The target is a bacterial DUF2158 domain-containing protein: MTTSFAIGDEVFLKSGGEKMTIEKIDETDVSCVWFDKNKKVERNTFHAATLKKAPTPEERAAGMAAISRSLAR

The starting binder is an antibody Fv: VH: EVQLVESGGGLVQPGGSLRLSCAASGFTSTNYQDHWVRQAPGKGLEWVASILPSIGSTYYADSVKGRFTISADTSKNTAYLQMNSLRAEDTAVYYCAREDLDTNIWYWGQGTLVTVSS VL: DIQMTQSPSSLSASVGDRVTITCRASQSILTYLAWYQQKPGKAPKLLIYSADNLESGVPSRFSGSRSGTDFTLTISSLQPEDFATYYCQQSLKSPYTFGQGTKVEIK

Backbone model:
């Protein structure tokens, strides 16, 4: 319960893969949309526990220390 | 259509200072981060500094911390790099780049040459 | 820091050849990887963003691919204008690092 997702958030599966955008949240079911390499829209629904937020621009710019603080929250 | 133009490069002695400018035009997105990246003669590319104008945060490579300051004037759509205590190893072409934070695409200027030499 | 190991450092090729350049990240960078072409005296020109997306206006003979932390730029049929130096760049986190470059020369 430490991570809160919202529509419009950018996420990855914890296992990796493409960056996705959340378009719908229904309890623990998080529906995501993204483009594959051929510019085709892909959609799927994932359990919230399988997702992590993409790092923010500030976290990326600050490097490892900023990412660690974000995870500790 | 988008354009970044660097200026302010030149010849300076070790210990000297220069201020680089990066004028942006044609960009419609306000969700961006500006970067400075340098390339020493015959060498690869090295990130130097970034600014996130929306919150005013600045970030630096270890090699320039305490000597270089990145800033922005959003009313002029311009970023700056103040370079103090210059050393011979700072000799490079300095590029500014604007990263669109929605796509993570970096747009580059043509570069400005900084030569630090006695 | 994330090291980007690019190979080969140089290669000689003929027009029409298939050219493959690889870049390995020292740790996961997800899909935060770009490929650039650079000619002498010019700024880097974006070819591929987010590992495998072709930039607008870039010829379709260029393609990118990813397998874990291994990234590949492929030129399917080399053209005279493709003789240049190529760089990969990770943009996951600072310091944003570049590969050492691959110079593609006329055989």
């Amino acid at each position: 319960m430490t991570t809160s997702f919202a529509i419009g958030d950018e996420v990855f599966l914890k296992s990796g893969g493409e960056k996705m955008t959340i378009e719908k949240i229904d309890e623990t079911d998080v529906s995501c949309v993204w483009f594959d390499k051929n510019k085709k829209v892909e959609r799927n629904t994932f359990h919230a526990a399988t997702l992590k937020k993409a790092p923010t621009p500030e976290e990326r710019a600050a490097g490892m220390a900023a990412i660690s603080r974000s995870l500790a929250r | 259509e988008v354009q970044l133009v660097e200026s302010g490069g030149g010849l300076v002695q070790p210990g000297g200072s220069l201020r680089l400018s990066c004028a942006a035009s044609g960009f419609t997105s306000t969700n961006y981060q500006d970067h400075w990246v340098r390339q020493a003669p015959g060498k690869g590319l090295e990130w130097v500094a970034s600014i996130l104008p929306s919150i005013g945060s600045t970030y630096y490579a270890d090699s320039v911390k305490g000597r270089f300051t990145i800033s922005a004037d959003t009313s002029k759509n311009t970023a700056y790099l103040q370079m103090n205590s210059l050393r011979a190893e700072d000799t490079a072409v300095y590029y500014c780049a604007r990263e669109d934070l929605d796509t993570n695409i970096w747009y580059w200027g043509q570069g400005t040459l900084v030569t630090v030499s006695s | 820091d994330i090291q980007m190991t690019q190979s080969p450092s140089s290669l000689s090729a003929s027009v029409g050849d298939r050219v493959t350049i690889t870049c390995r990240a020292s740790q996961s960078i997800l899909t935060y990887l770009a490929w650039y072409q650079q000619k002498p005296g010019k700024a880097p020109k974006l070819l591929i963003y987010s590992a495998d997306n072709l930039e607008s206006g870039v010829p379709s003979r260029f393609s990118g691919s990813r397998s874990g932390t291994d990234f590949t730029l492929t030129i399917s049929s080399l053209q005279p204008e493709d003789f240049a130096t190529y760089y990969c760049q990770q943009s996951l986190k600072s310091p944003y690092t570049f590969g050492q470059g691959t110079k593609v020369e006329i055989k």

Binder residues carry HC or LC, for heavy or light chain, and unprefixed residues are the target's. Numbering is sequential along each chain, not by an antibody scheme.

The site centers on a largely helical stretch from P57 to M64, where R60 meets both antibody chains. It also takes in F12, P55 and several lysines, including K19 and K39. All the structures and binding outcomes here are computational estimates, and none has been measured.

## Variant 1: LC Y32H

LC Y32, in CDR-L1, rests against F12 and R60. With histidine there, predicted affinity decreases sharply. No reliable pose emerges, perhaps because the smaller, more polar ring covers those residues poorly.

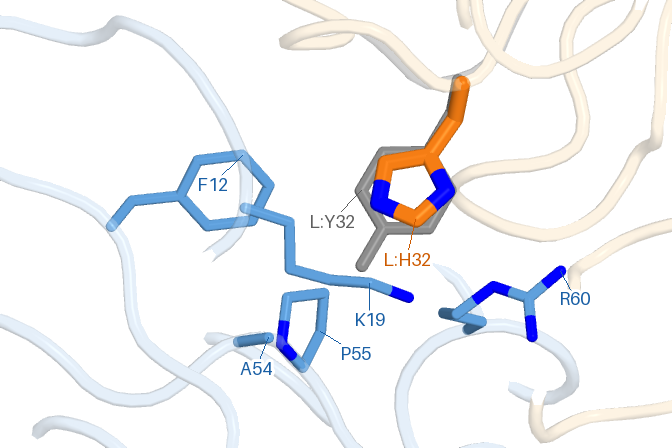
LC Y32H overlaid on the parent pose near F12 and R60, with the old side chain gray, the new one orange and target residues blue. Throughout, dashed lines are the polar contacts of just the one model drawn; the description keeps to bonds found in a majority of the models.

## Variant 2: HC Q33W, HC N104Y, LC Y49F

HC Q33 grazes P57 and A61, HC N104 hydrogen-bonds to K19, and the framework residue LC Y49 hydrogen-bonds to K39. Mutating all three causes a large decrease in predicted affinity. The complex cannot be modelled with confidence; added bulk or lost hydrogen bonds could be responsible.

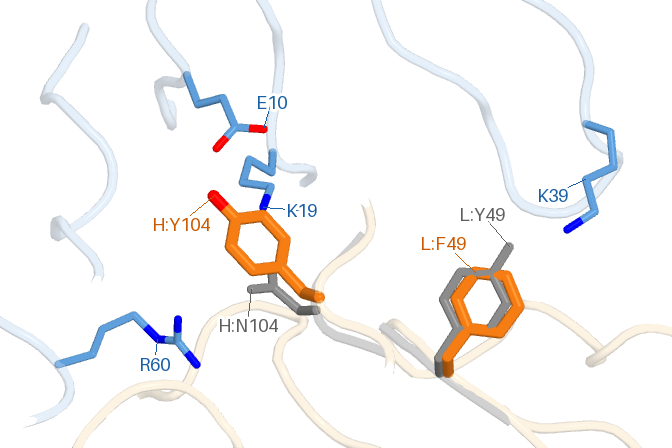
HC N104Y and LC Y49F on the parent pose, with K19 and K39.

## Variant 3: LC S94P

In CDR-L3, LC S94 makes a main-chain hydrogen bond with R60 and also bonds to the backbone of A61 and G63. Proline decreases predicted affinity steeply and leaves the pose uncertain. Lacking both an amide hydrogen and a hydroxyl, it probably cannot sustain that network.

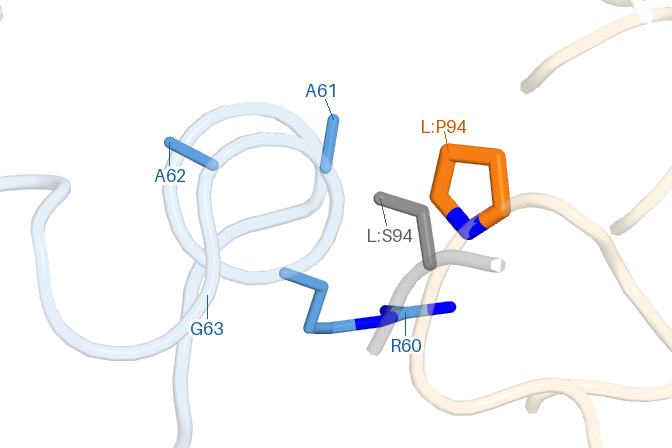
LC S94P beside R60, A61 and G63.

## Variant 4: LC L30D

LC L30, in CDR-L1, lies against F12. With aspartate in its place, predicted affinity increases. The carboxylate forms a salt bridge with K52, suggesting that pairing this charge is worth more than the leucine's hydrophobic contact. This variant becomes the parent sequence.

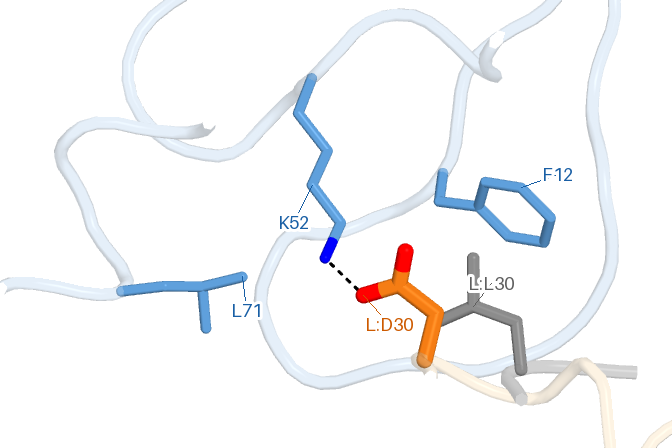
LC L30D with F12 and K52.

## Variant 5: HC Q33D

HC Q33, the CDR-H1 residue brushing P57 and A61, now changes alone. Predicted affinity decreases greatly, and no convincing pose is found. Such light contacts explain little, though a charge may be costly to desolvate beside these nonpolar residues.

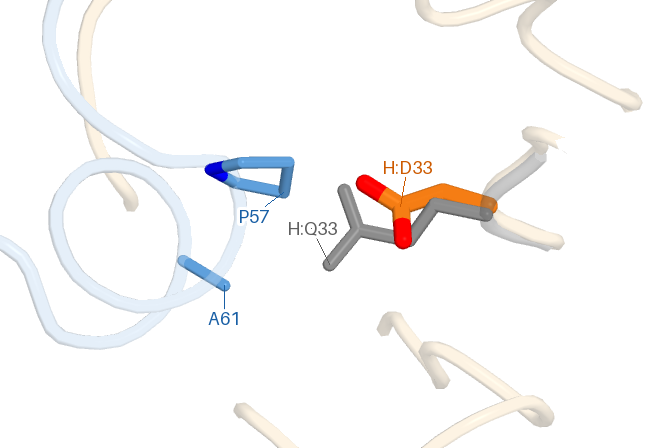
HC Q33D on the parent pose, near P57 and A61.

## Variant 6: HC D102T

HC D102, in CDR-H3, only just reaches K19. Threonine leaves predicted affinity essentially unchanged, so the parent sequence stays. A backbone hydrogen bond to K19 appears, and the acid seems dispensable here.

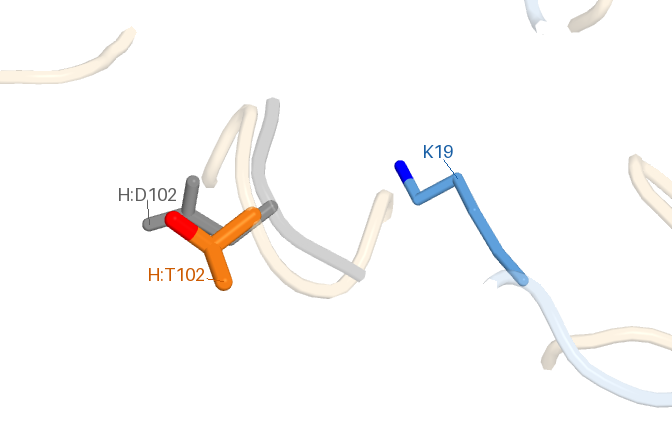
HC D102T next to K19.

## Variant 7: LC D30L, LC T31I, LC S94P

LC D30 pairs with K52, LC T31 skims F12 and G17, and LC S94 bonds to the backbone of R60 and A61. Together the mutations greatly decrease predicted affinity, with no dependable pose. The proline and the return to leucine are both plausible causes given earlier variants, while the isoleucine's effect is unknown.

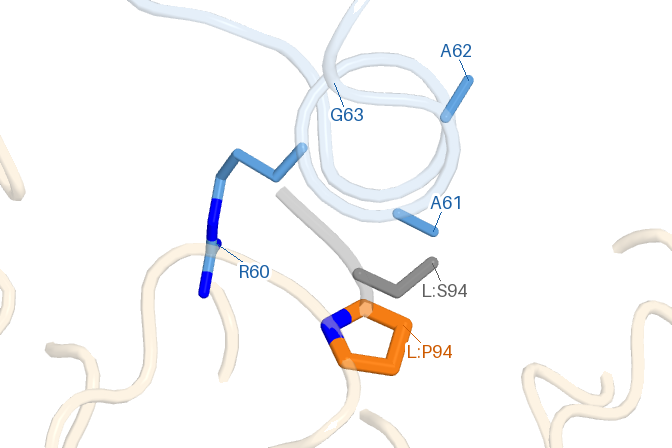
LC S94P with the target segment from R60 to G63.

## Variant 8: HC E99Q

HC E99, in CDR-H3, forms a salt bridge with R60. On changing it to glutamine, predicted affinity decreases sharply and the pose becomes unreliable. Since the shape is nearly preserved, the missing charge is the likely cause.

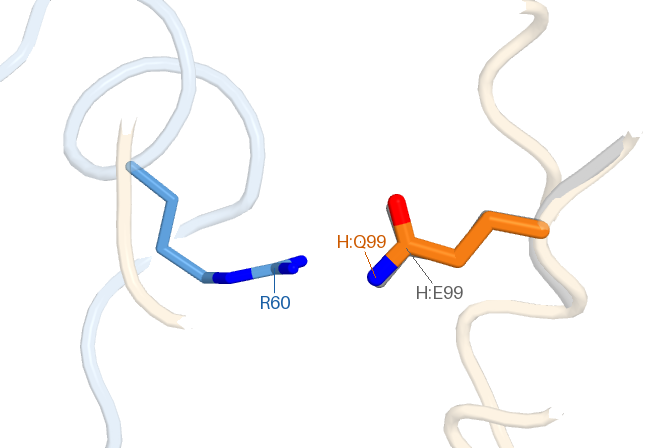
HC E99Q on the parent pose, beside R60.

## Variant 9: HC Y59R, LC T31L, LC Y32W

HC Y59 covers A61 and A62, LC T31 lightly contacts F12 and G17, and LC Y32 sits against F12, P55 and R60. The combination brings a large decrease in predicted affinity. There is no trustworthy model of the complex; tryptophan may crowd its neighbors, but no single mutation can be blamed.

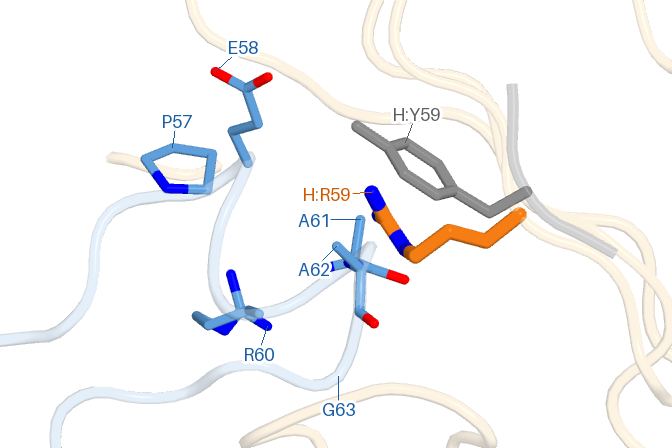
HC Y59R on the parent pose, near E58, A61 and A62.

## Variant 10: HC E99Y

Tyrosine replaces HC E99, the salt-bridge partner of R60. Predicted affinity decreases steeply, and the binding mode is unresolved. As with glutamine, the charge is gone, and an aromatic ring apparently cannot stand in for it.

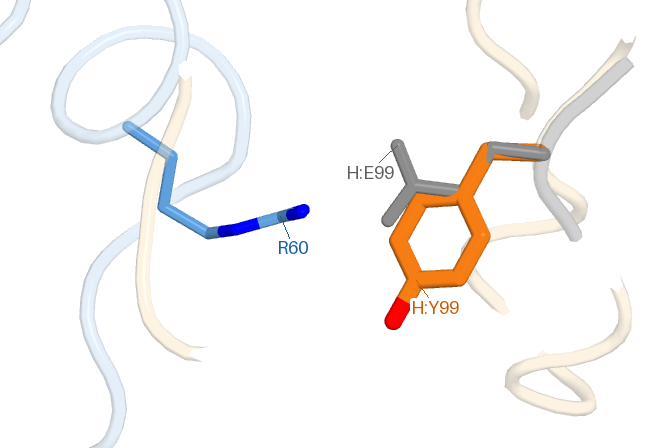
HC E99Y and R60 in the parent pose.

## Variant 11: HC D102E, LC Y32D, LC Y96E

HC D102 grazes K19, LC Y32 contacts F12, P55 and R60, and LC Y96 hydrogen-bonds to the A61 backbone. With all three changed, predicted affinity decreases by a wide margin. No clear pose results, possibly because two interface rings give way to acids, although the effects cannot be separated.

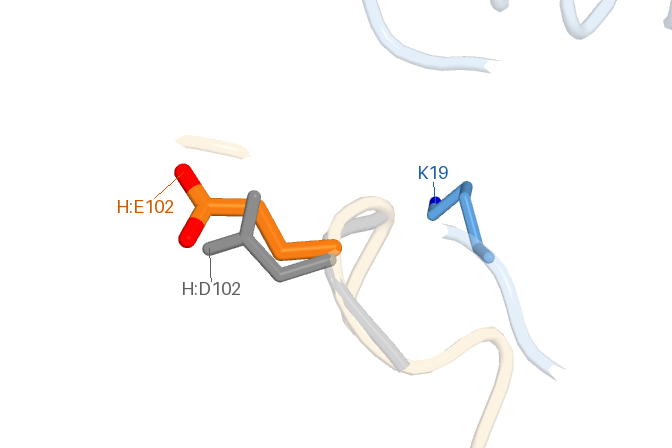
HC D102E on the parent pose, near K19.

## Variant 12: LC Y32F

This mutation removes only the hydroxyl from the ring lying against F12, P55 and R60. The result is a large decrease in predicted affinity, without a reliable pose. The hydroxyl seems to matter, though the parent's packing contacts do not show why.

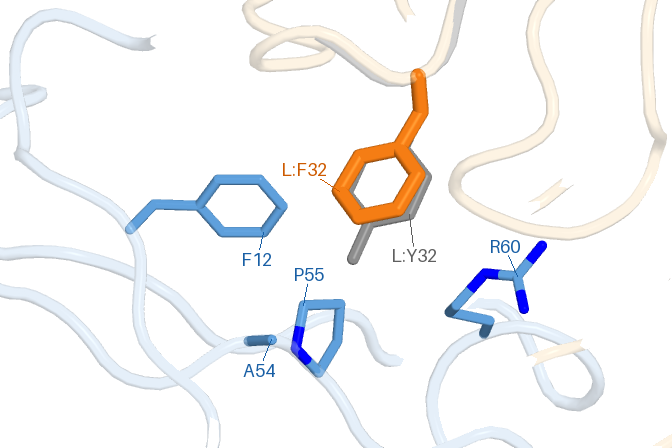
LC Y32F on the parent pose, among F12, P55 and R60.

## Variant 13: HC L52I

HC L52, in CDR-H2, leans on P57 and E58. Isoleucine decreases predicted affinity sharply, and the Fv can no longer be placed with confidence. Branching closer to the backbone may fit poorly against the helix.

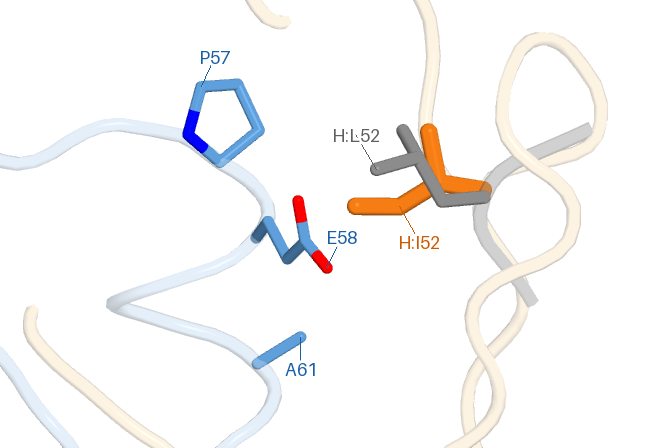
HC L52I on the parent pose, with P57, E58 and A61.

## Variant 14: LC L92I

The same exchange is made in CDR-L3, where LC L92 packs against P55. Predicted affinity increases, and the mutation joins LC L30D in the parent sequence. The isoleucine only brushes P55 and R60, so direct contacts do not explain the gain; an effect on loop shape is possible.

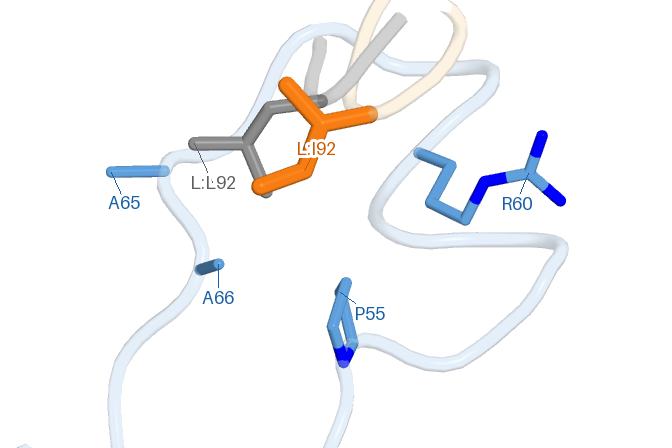
LC L92I near P55 and R60.

## Variant 15: HC N104E, LC Q27R, LC K93A

HC N104 hydrogen-bonds to K19, LC Q27 has no consistent target contact, and LC K93 lies along R60 and G63. Predicted affinity increases with this set, and all three mutations enter the parent sequence.

HC E104 now forms a salt bridge with K19. LC A93 contacts G63 and M64, and both LC R27 and the unchanged LC I2 settle against M64. Meanwhile HC L52 loses P57, and LC S94 loses its bond to G63. The new charge pair and the packing around M64 may both help, but their shares are unknown.

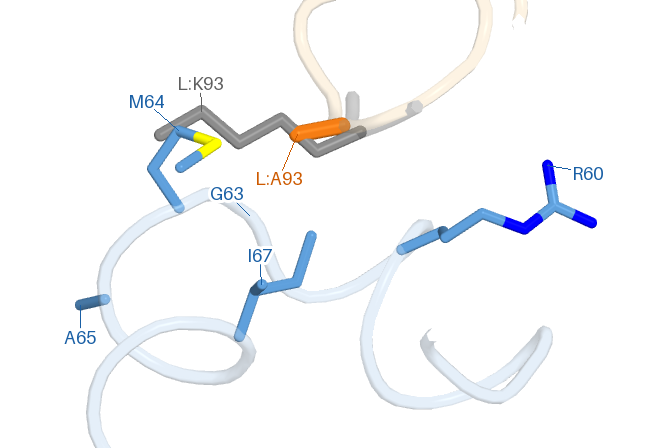
LC K93A with R60, G63 and M64.

## Variant 16: HC Y59S

Serine replaces the CDR-H2 ring that covers A61 and A62. Predicted affinity holds about level, and the parent sequence is kept. The serine scarcely reaches A61, LC Y32 loses its packing with R60, and LC S94 and LC Y96 lose their hydrogen bonds to A61. New packing of HC L52 against P57 and LC I92 against P55 may compensate.

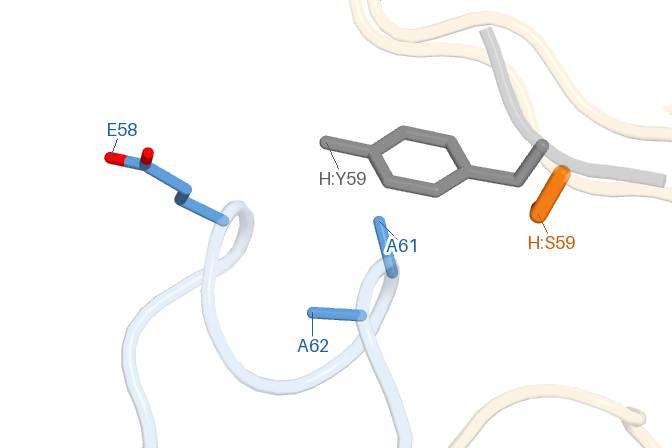
HC Y59S beside E58, A61 and A62.

## The resulting design

The best design is variant 15, carrying HC N104E, LC Q27R, LC L30D, LC L92I and LC K93A: VH: EVQLVESGGGLVQPGGSLRLSCAASGFTSTNYQDHWVRQAPGKGLEWVASILPSIGSTYYADSVKGRFTISADTSKNTAYLQMNSLRAEDTAVYYCAREDLDTEIWYWGQGTLVTVSS VL: DIQMTQSPSSLSASVGDRVTITCRASRSIDTYLAWYQQKPGKAPKLLIYSADNLESGVPSRFSGSRSGTDFTLTISSLQPEDFATYYCQQSIASPYTFGQGTKVEIK

Its interface is modelled with confidence, and its predicted affinity is far above that of the start.

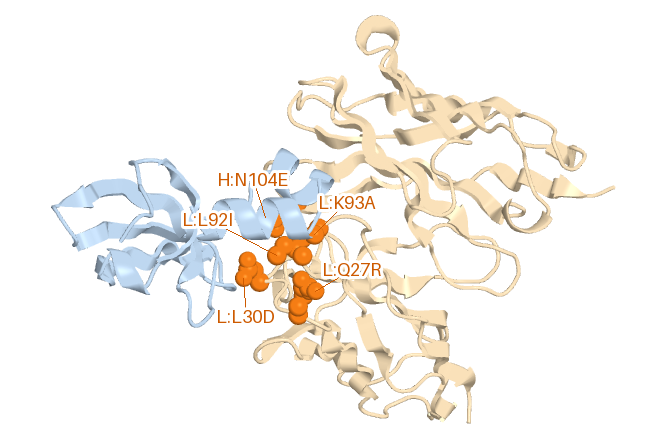
The final complex, with the target pale blue, the binder pale orange and side chains that differ from the start as orange spheres.

## What this target wants

The predictions favor a conserved core around R60: a negative charge at HC E99, tyrosine at LC Y32, and a residue capable of backbone hydrogen bonding at LC S94. Around that core they favor acids that reach target lysines, with LC D30 pairing with K52 and HC E104 with K19. They also favor isoleucine at LC 92, and a small LC A93 with a long LC R27 against M64, though these last two and HC E104 are supported only as a set.

HC D102 tolerates threonine and HC Y59 tolerates serine. The predictions argue against neutralizing HC E99, putting proline at LC 94 or placing aspartate at HC 33. Even the conservative-looking LC Y32F and HC L52I carry a large predicted cost.